# Side-chain replacements in a nanobody designed against a restriction endonuclease

The target was a restriction endonuclease from an Archaeoglobi archaeon.

Target sequence: MWQKFERFIEEIFSHHGYETIVHHVFFYRARRYEVDVLAVRDERVFAVDCKFYQNHWYRRSKIRGEAKRHSRRCEALSEKLGKRVIPLLVTLIEEDILMEEGCIIISHEKLNDFLLNAEIYLEELGVIF

Starting nanobody, numbered sequentially rather than by an antibody scheme: QVQLVESGGGLVQAGGSLRLSCAASGSSSRPFIMGWYRQAPGKQRELVAAIIGSTAINYADSVKGRFTLSRDNAKNTVYLQMNSLKPEDTAVYYCNVDLGVQYWGQGTQVTVSS

Predicted starting complex, target first:
């Protein structure tokens, strides 16, 4: 189930011209990290955490906690490579576009529109200039 | 099991050039991220250059404009062209990839004399 969701998200990025890899493992300062989807197009790099929560009682604080963790993961990758890595948390259940400690939170249903208009959204969120 | 083979190091006079290569073998998957690091005696290992996919490249500020990173995906090889070399570029240069575990090459010595 989760593997199908990750592949679905990866395919959306590929449709928008991104080179992608699923389950990318990296090491930084003796710690092991794993990114669900890593996507690159030109100089733009997204690291995507895919959350397949089916429970309609899912608490917003848990999503924000996962976003904080993913932001730290992407800080580690950015520091390792000296390249800005934009953290994105993609959920199954519809949410408005949110931001938590630099991690963008978006539902899978809104991902296509987000990528079509990525520069506009990223500027509005203060991620790029 | 992945093996990284580095080559191209050596002794060169300041202002000279060297080309390092790092070939990854033993993996059915191509590394998505490949990088060059260097370590001078008594210093910490530092990033020199890295490539993400085919298009996103970073260079350390100290090498920008002098070093060029490229890759040949058909050969699973990354190259570091080092021009206008300075004595402060003297270090052991290491290739790095992460594929489930962290792989480092054995290192290749670059010595730049004044």
């Amino acid at each position: 189930m989760w593997q199908k969701f990750e592949r679905f998200i990866e395919e959306i990025f590929s449709h928008h011209g991104y080179e992608t890899i699923v389950h990318h493992v990296f090491f930084y300062r003796a710690r092991r990290y794993e990114v669900d989807v890593l996507a690159v197009r030109d100089e733009r790099v997204f690291a995507v955490d895919c959350k397949f929560y089916q429970n309609h009682w899912y608490r917003r604080s848990k999503i924000r906690g996962e976003a904080k963790r993913h932001s730290r993961r992407c800080e580690a990758l950015s520091e390792k490579l000296g390249k800005r890595v934009i953290p994105l948390l993609v959920t199954l259940i519809e949410e408005d576009i949110l931001m938590e400690e630099g991690c963008i939170i978006i539902s899978h249903e809104k991902l296509n529109d987000f990528l079509l208009n990525a520069e506009i959204y990223l500027e509005e969120l203060g991620v790029i200039f | 099991q992945v093996q990284l083979v580095e080559s191209g190091g050596g002794l060169v006079q300041a202002g000279g050039s060297l080309r390092l290569s790092c070939a990854a073998s033993g993996s059915s998957s191509r590394p998505f991220i490949m990088g060059w690091y260097r370590q001078a005696p008594g210093k910490q290992r530092e990033l020199v250059a890295a490539i993400i996919g085919s298009t996103a490249i970073n260079y350390a500020d100290s090498v920008k404009g002098r070093f060029t990173l490229s890759r040949d995906n058909a050969k699973n090889t990354v190259y570091l062209q080092m021009n206008s070399l300075k004595p402060e570029d003297t270090a052991v240069y290491y290739c790095n990839v992460d594929l489930g575990v962290q792989y480092w090459g054995q290192g290749t010595q670059v010595t730049v004399s004044s």

All structures and binding outcomes described here were computed, and none was measured.

## Round 1

Judged against the starting nanobody, A56L, G100S, V101N and Q102E together conferred greatly diminished predicted binding. In CDR2, A56 had formed a backbone-to-backbone hydrogen bond with target D42. L56 packed against target V40, E43 and K83 but lacked that bond. In CDR3, packing against target F27 passed from position 102 to N101, while binder I33 and I52 each lost some contacts.

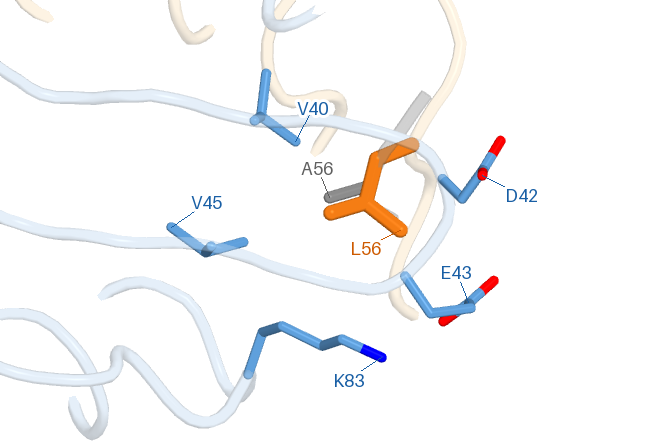
A56L is shown near target V40, D42, E43 and K83, with the old side chain gray, the new one orange and target residues blue. Dashes in these pictures mark polar contacts in a single prediction; the description keeps to bonds found in a majority of the models.

## Round 2

Predicted affinity for the N58Y and G100P variant fell far below that of the parent sequence, the best design so far. Binder N58 had hydrogen-bonded to the backbone of target L81 and G82. Tyrosine kept the packing but neither bond, suggesting that this site suits a shorter polar group. Binder P100 only grazed target F27.

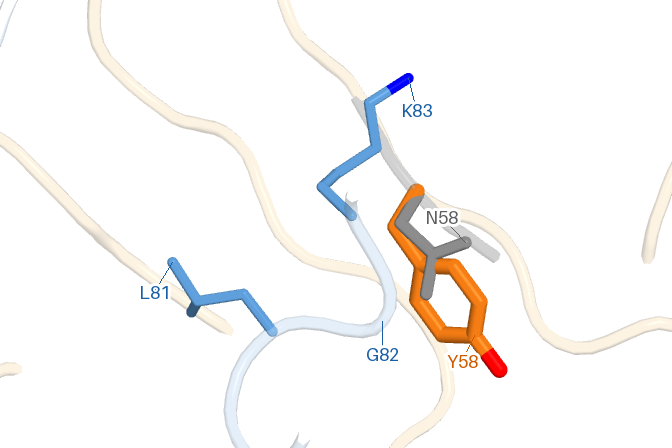
N58Y is shown beside target L81, G82 and K83.

## Round 3

Against the target, the variant with F32Y, I52F, N58D and G100L was predicted to perform far worse than the parent sequence. It could not be placed reliably. Binder F32 and I52 had covered a hydrophobic surface including target I21, L38, V40, V45 and L81, and enlarging both may have spoiled that fit.

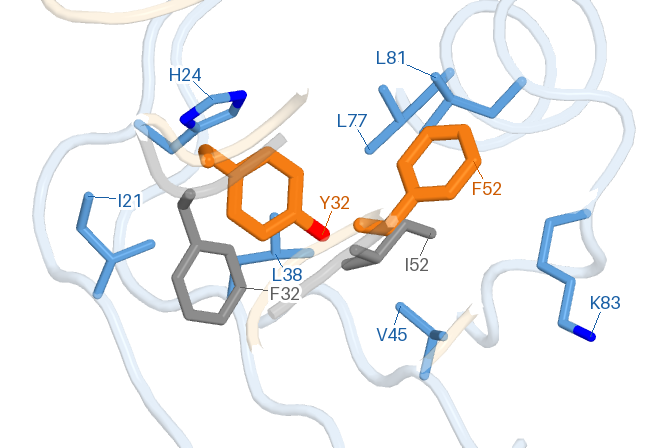
F32Y and I52F are overlaid on the parent pose near target I21, L38, V45 and L81.

## Round 4

Relative to the parent sequence, G53T with D98E conferred much weaker computed binding. No dependable binding orientation emerged. Binder D98 had formed a salt bridge with target K80, and glutamate keeps the charge but holds it farther out. Threonine added a branched side chain where G53 had brushed target E19 and V40. Either could have been responsible.

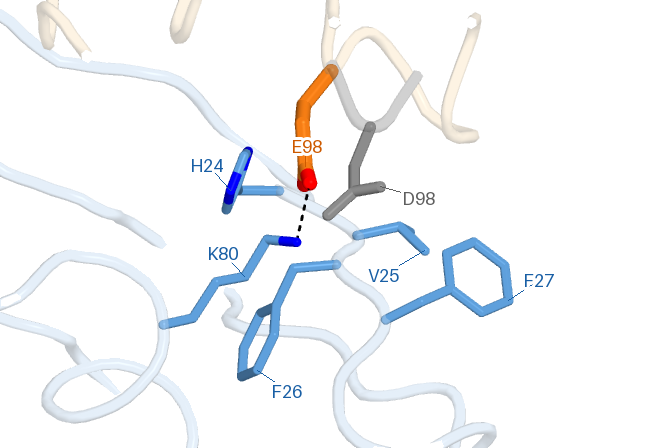
D98E is shown with target F26, F27 and K80.

## Round 5

With I52L, S54N, L99G and V101G, predicted affinity went down from that of the parent sequence. Binder L52 retained the hydrophobic contacts of isoleucine but lost target K83, and N54 preserved the hydrogen bonds to target E19. Neighbouring T55 and A56, however, lost their bonds to target D42, so even conservative replacements may have disturbed CDR2. The new CDR3 glycines made only marginal contact.

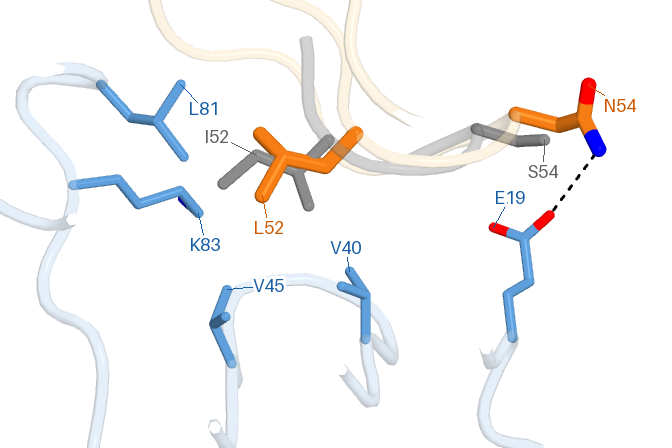
I52L and S54N are shown with target E19, V40, V45, L81 and K83.

## Round 6

The F32Y and T55V variant performed far worse than the parent sequence in the predictions. Its placement was uncertain. Valine lacks the hydroxyl through which T55 had bonded to the backbone of target D42, while tyrosine adds a hydroxyl to a ring that had lain against largely nonpolar residues. Both were plausible costs.

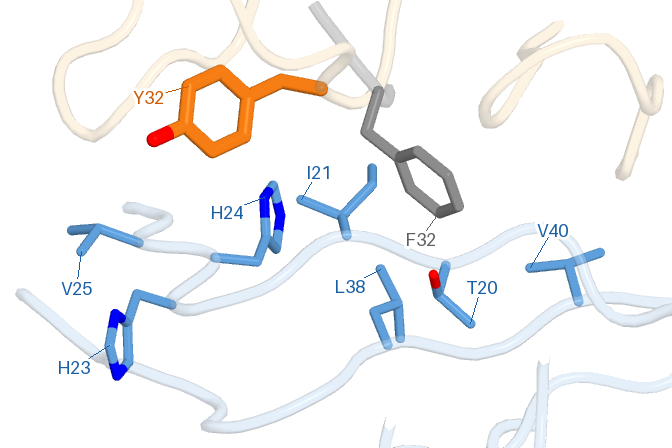
F32Y is shown among target T20, I21, L38 and V40.

## Round 7

Judged against the parent sequence, G100D with Q102E conferred improved predicted binding. Binder E102 packed against target F27 as glutamine had, and the faint contact of position 100 moved from target V25 to F27. In CDR2, the backbone of I57 gained a hydrogen bond to target E43. Neither new carboxylate formed a salt bridge, so the local contacts did not explain the gain. Both replacements were carried forward.

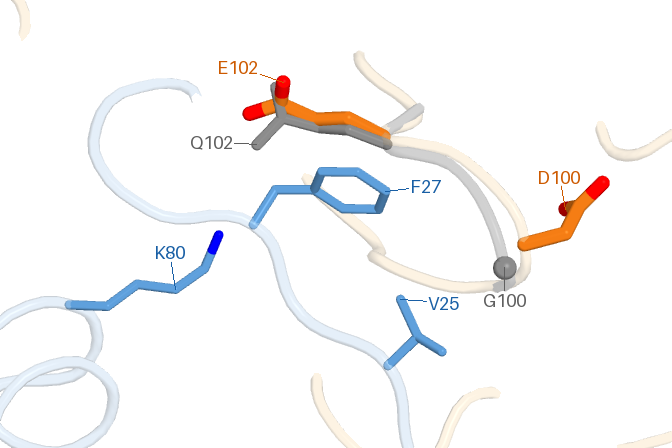
G100D and Q102E are shown near target V25, F27 and K80.

## Round 8

Predicted affinity for the I52M and L99W variant dropped steeply from that of the new parent sequence. Binder M52 lost contact with target V40, and A56 and I57 both disengaged from target E43. Flexible methionine may have supported CDR2 less well than branched isoleucine. Despite its size, W99 only skimmed target V25 and F27, as leucine had.

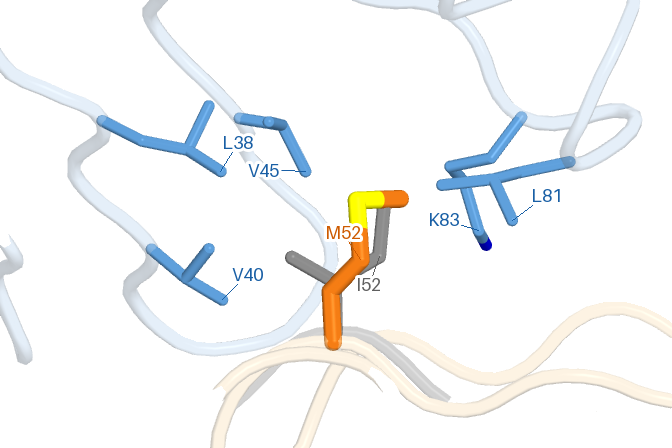
I52M is shown with target V40, V45, L81 and K83.

## Round 9

Against the target, the variant with S28G, I33H, N58S and E102S was predicted to perform better than the parent sequence. In CDR1, H33 gave up isoleucine's contact with target L38 but added a hydrogen bond to target H24 and packing against K80. A ring able both to pack and to hydrogen-bond plausibly suited this partly polar site.

Binder S58 kept the bond to the target backbone at L81, though not at G82. S102 still lay against target F27, and position 28 remained without stable contact. All four replacements were carried forward, with their separate contributions unresolved.

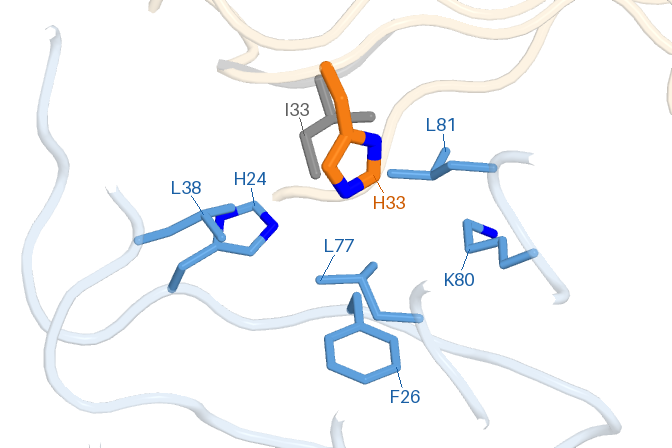
I33H is shown with target H24, L38, K80 and L81.

## Round 10

Compared with the updated parent sequence, H33P, I52T, T55G and I57T conferred sharply diminished modelled binding. The complex had no reliable arrangement. Proline removed the ring that had bonded to target H24, T52 offered less hydrophobic surface to target V40 and V45, and G55 lacked the hydroxyl that had reached target D42. Any of these losses could have contributed.

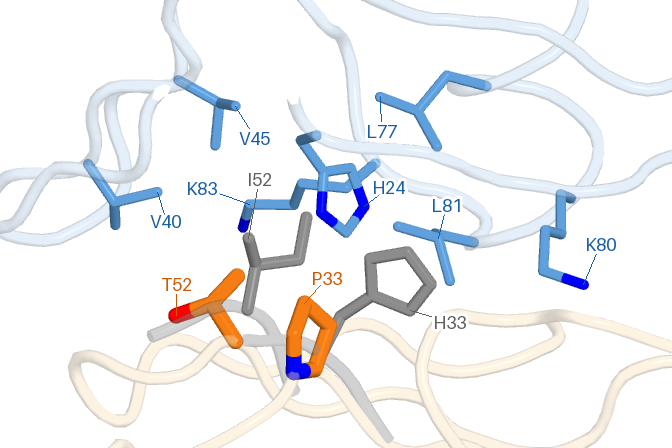
H33P and I52T are overlaid on the parent pose near target H24, V40, V45 and L81.

## Round 11

Predicted affinity for the F32L and I52Q variant fell far below that of the parent sequence. Binder L32 reached the same residues as phenylalanine, but Q52 lost target V45 and K83, consistent with an amide fitting poorly on a hydrophobic patch. Binder H33 also separated from target H24. New contacts, including a hydrogen bond from framework Q44 to target R29, evidently did not compensate.

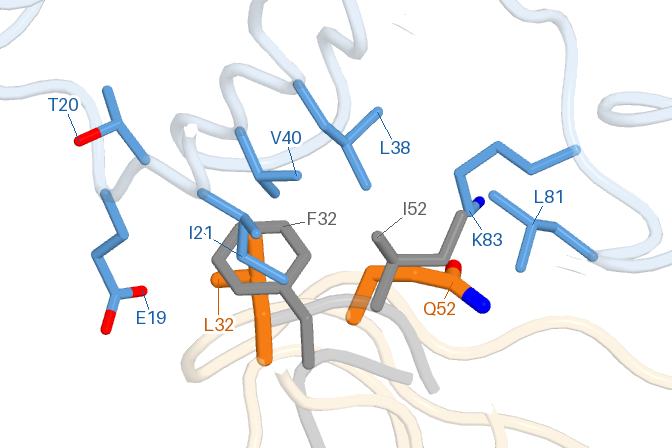
F32L and I52Q are shown with target I21, L38, V40 and L81.

## Round 12

The variant with A50K, G53R, I57T and S102M was computed to perform much worse than the parent sequence. Its position on the target was unresolved. Binder A50 had rested against target L81, and G53 had lain close to target E19. Long, charged side chains at these small CDR2 positions may have crowded the interface.

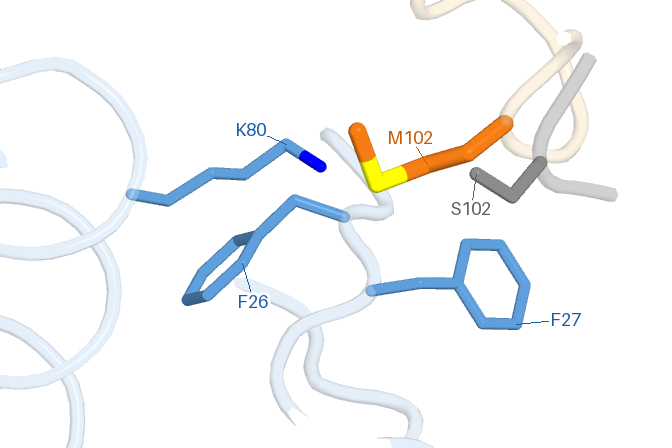
S102M is overlaid on the parent pose near target F26, F27 and K80.

## Round 13

Judged against the parent sequence, F32L, S54R, I57V and S58N conferred greatly reduced predicted binding. Binder R54 formed a salt bridge with target E19, but the nanobody shifted. Position 57 lost its backbone bonds to target E43 and K83, L32 lost target T20, and H33 lost target H24. Binder N58 bonded to target G82 instead of L81. The new charge pair apparently could not offset this wider disruption.

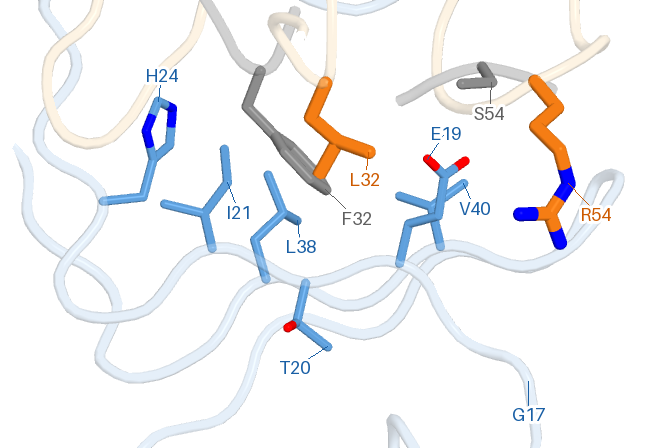
F32L and S54R are shown with target E19, T20, I21, L38 and V40.

## Round 14

With F32L and H33Y, expected affinity went down steeply relative to the parent sequence. Binder L32 retained only target I21 and L38. Y33 kept target K80 and L81 but neither packed against nor bonded to target H24, suggesting that an aromatic ring alone could not stand in for histidine. Binder A50, I52 and A56 also lost contacts.

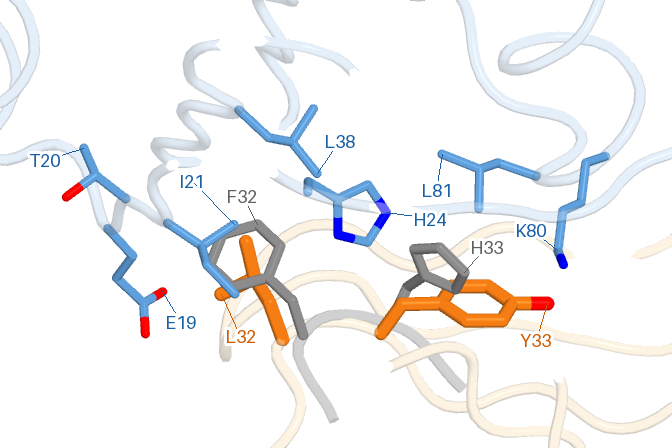
F32L and H33Y are shown with target I21, H24, L38, K80 and L81.

## Round 15

Against the target, the S54H and D98K variant was predicted to perform far worse than the parent sequence. No trustworthy complex was obtained. Binder D98 had paired with target K80 and bonded to the backbone of target F27, so lysine probably exchanged attraction for repulsion. H54 also removed the hydroxyl that had bonded to target E19.

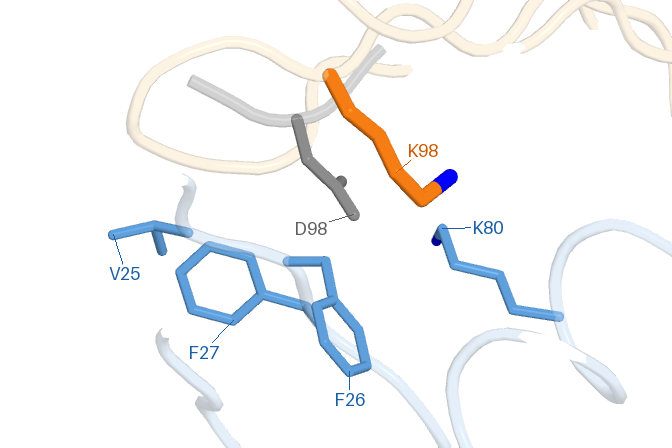
D98K is overlaid on the parent pose near target F26, F27 and K80.

## Round 16

Relative to the parent sequence, G53K, S54F, N96E and S102G conferred much poorer computed binding. Binder K53 bonded to the backbone of target T20, and E96 turned a hydrogen bond with target K80 into a salt bridge. However, F54 lost the bonds to target E19, G102 scarcely reached target F27, and F32 lost target E19, T20 and L38. The lysine may have competed with F32 for the same target strand.

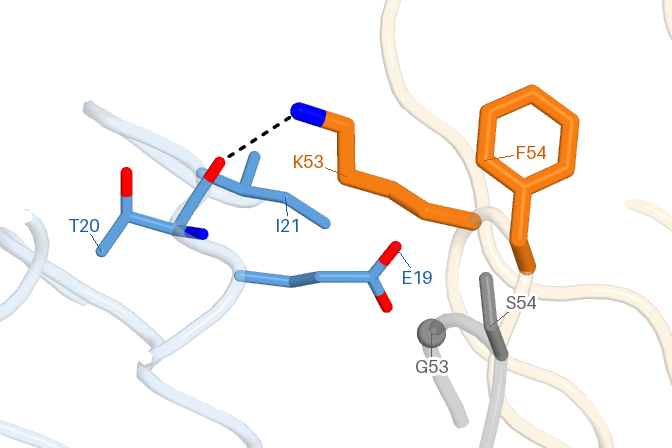
G53K and S54F are shown beside target E19, T20 and I21.

## Round 17

Predicted affinity for the variant with F32Y, H33R, D98S and S102G dropped far below that of the parent sequence. Like the earlier variants containing F32Y or lacking D98, it could not be positioned with confidence. Serine removed the charge that had paired with target K80, and R33 may have brought a repelling charge near that same lysine.

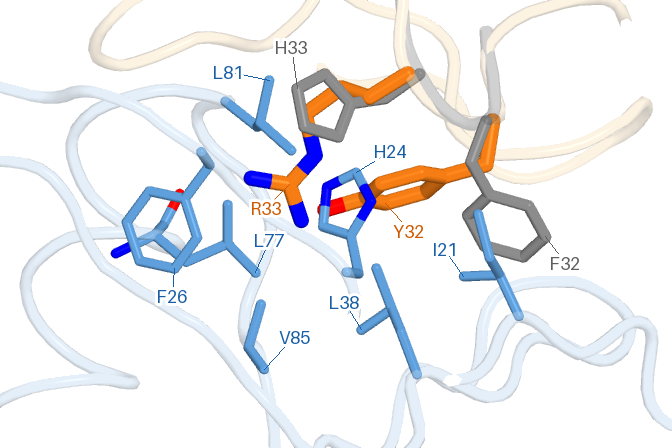
F32Y and H33R are overlaid on the parent pose near target I21, H24, L38 and L81.

## Round 18

The F32V and S54Y variant performed far worse than the parent sequence in the predictions. Binder V32 touched only target I21 and H24, and was probably too short to span the surface phenylalanine had covered. Y54 kept the backbone bond to target E19 but lost the side-chain bond, and binder I52 withdrew from target V40 and V45.

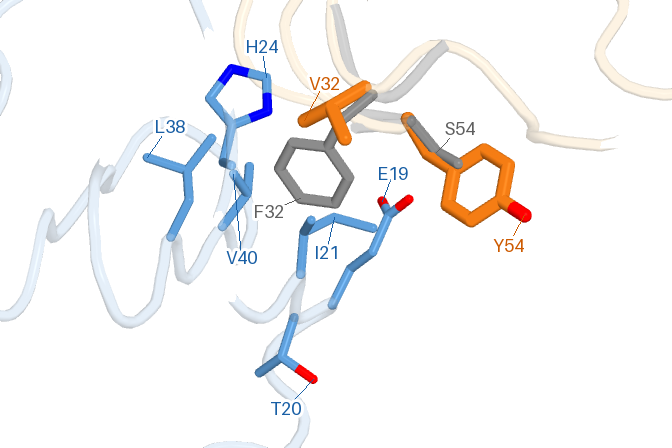
F32V and S54Y are shown with target E19, I21, H24, L38 and V40.

## Final design and target preferences

The best design came from round 9 and was predicted to bind far better than the starting nanobody, with a confidently modelled interface. Its net replacements were S28G, I33H, N58S, G100D and Q102S.

Final sequence: QVQLVESGGGLVQAGGSLRLSCAASGSGSRPFHMGWYRQAPGKQRELVAAIIGSTAISYADSVKGRFTLSRDNAKNTVYLQMNSLKPEDTAVYYCNVDLDVSYWGQGTQVTVSS

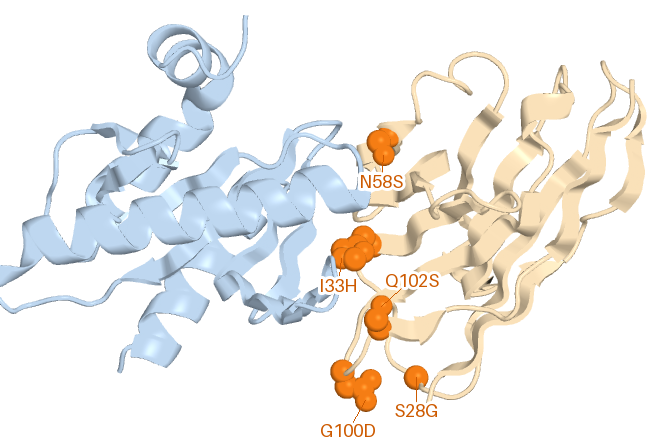
The final complex is shown with the target pale blue, the binder pale orange and side chains that differ from the start as orange spheres.

Because every round combined replacements, preferences at single positions remained inferences. The predictions favored binder F32 and I52 over the hydrophobic surface of target I21, L38, V40, V45 and L81, with binder L47 and A50 also covering L81. Every variant that altered position 32 or 52 fared worse. At position 33, they favored histidine, which both packed against and bonded to target H24.

Around this core, the predictions favored compact CDR2 residues: glycine at 53, serine at 54 for target E19, T55 and A56 for target D42, and a short polar side chain at 58 for the target backbone near L81. The backbone of binder I57 engaged target E43 and K83. In CDR3, they favored aspartate at 98 opposite target K80, which also bonded to binder N96 and framework Y37. Position 102 appeared more tolerant, since glutamine, glutamate and serine could each pack against target F27.

The predictions argued against added bulk at binder positions 50, 53 and 54, tyrosine at 32, and any loss or lengthening of the acidic side chain at 98. They also disfavored new salt bridges that came with losses of established packing and hydrogen bonds.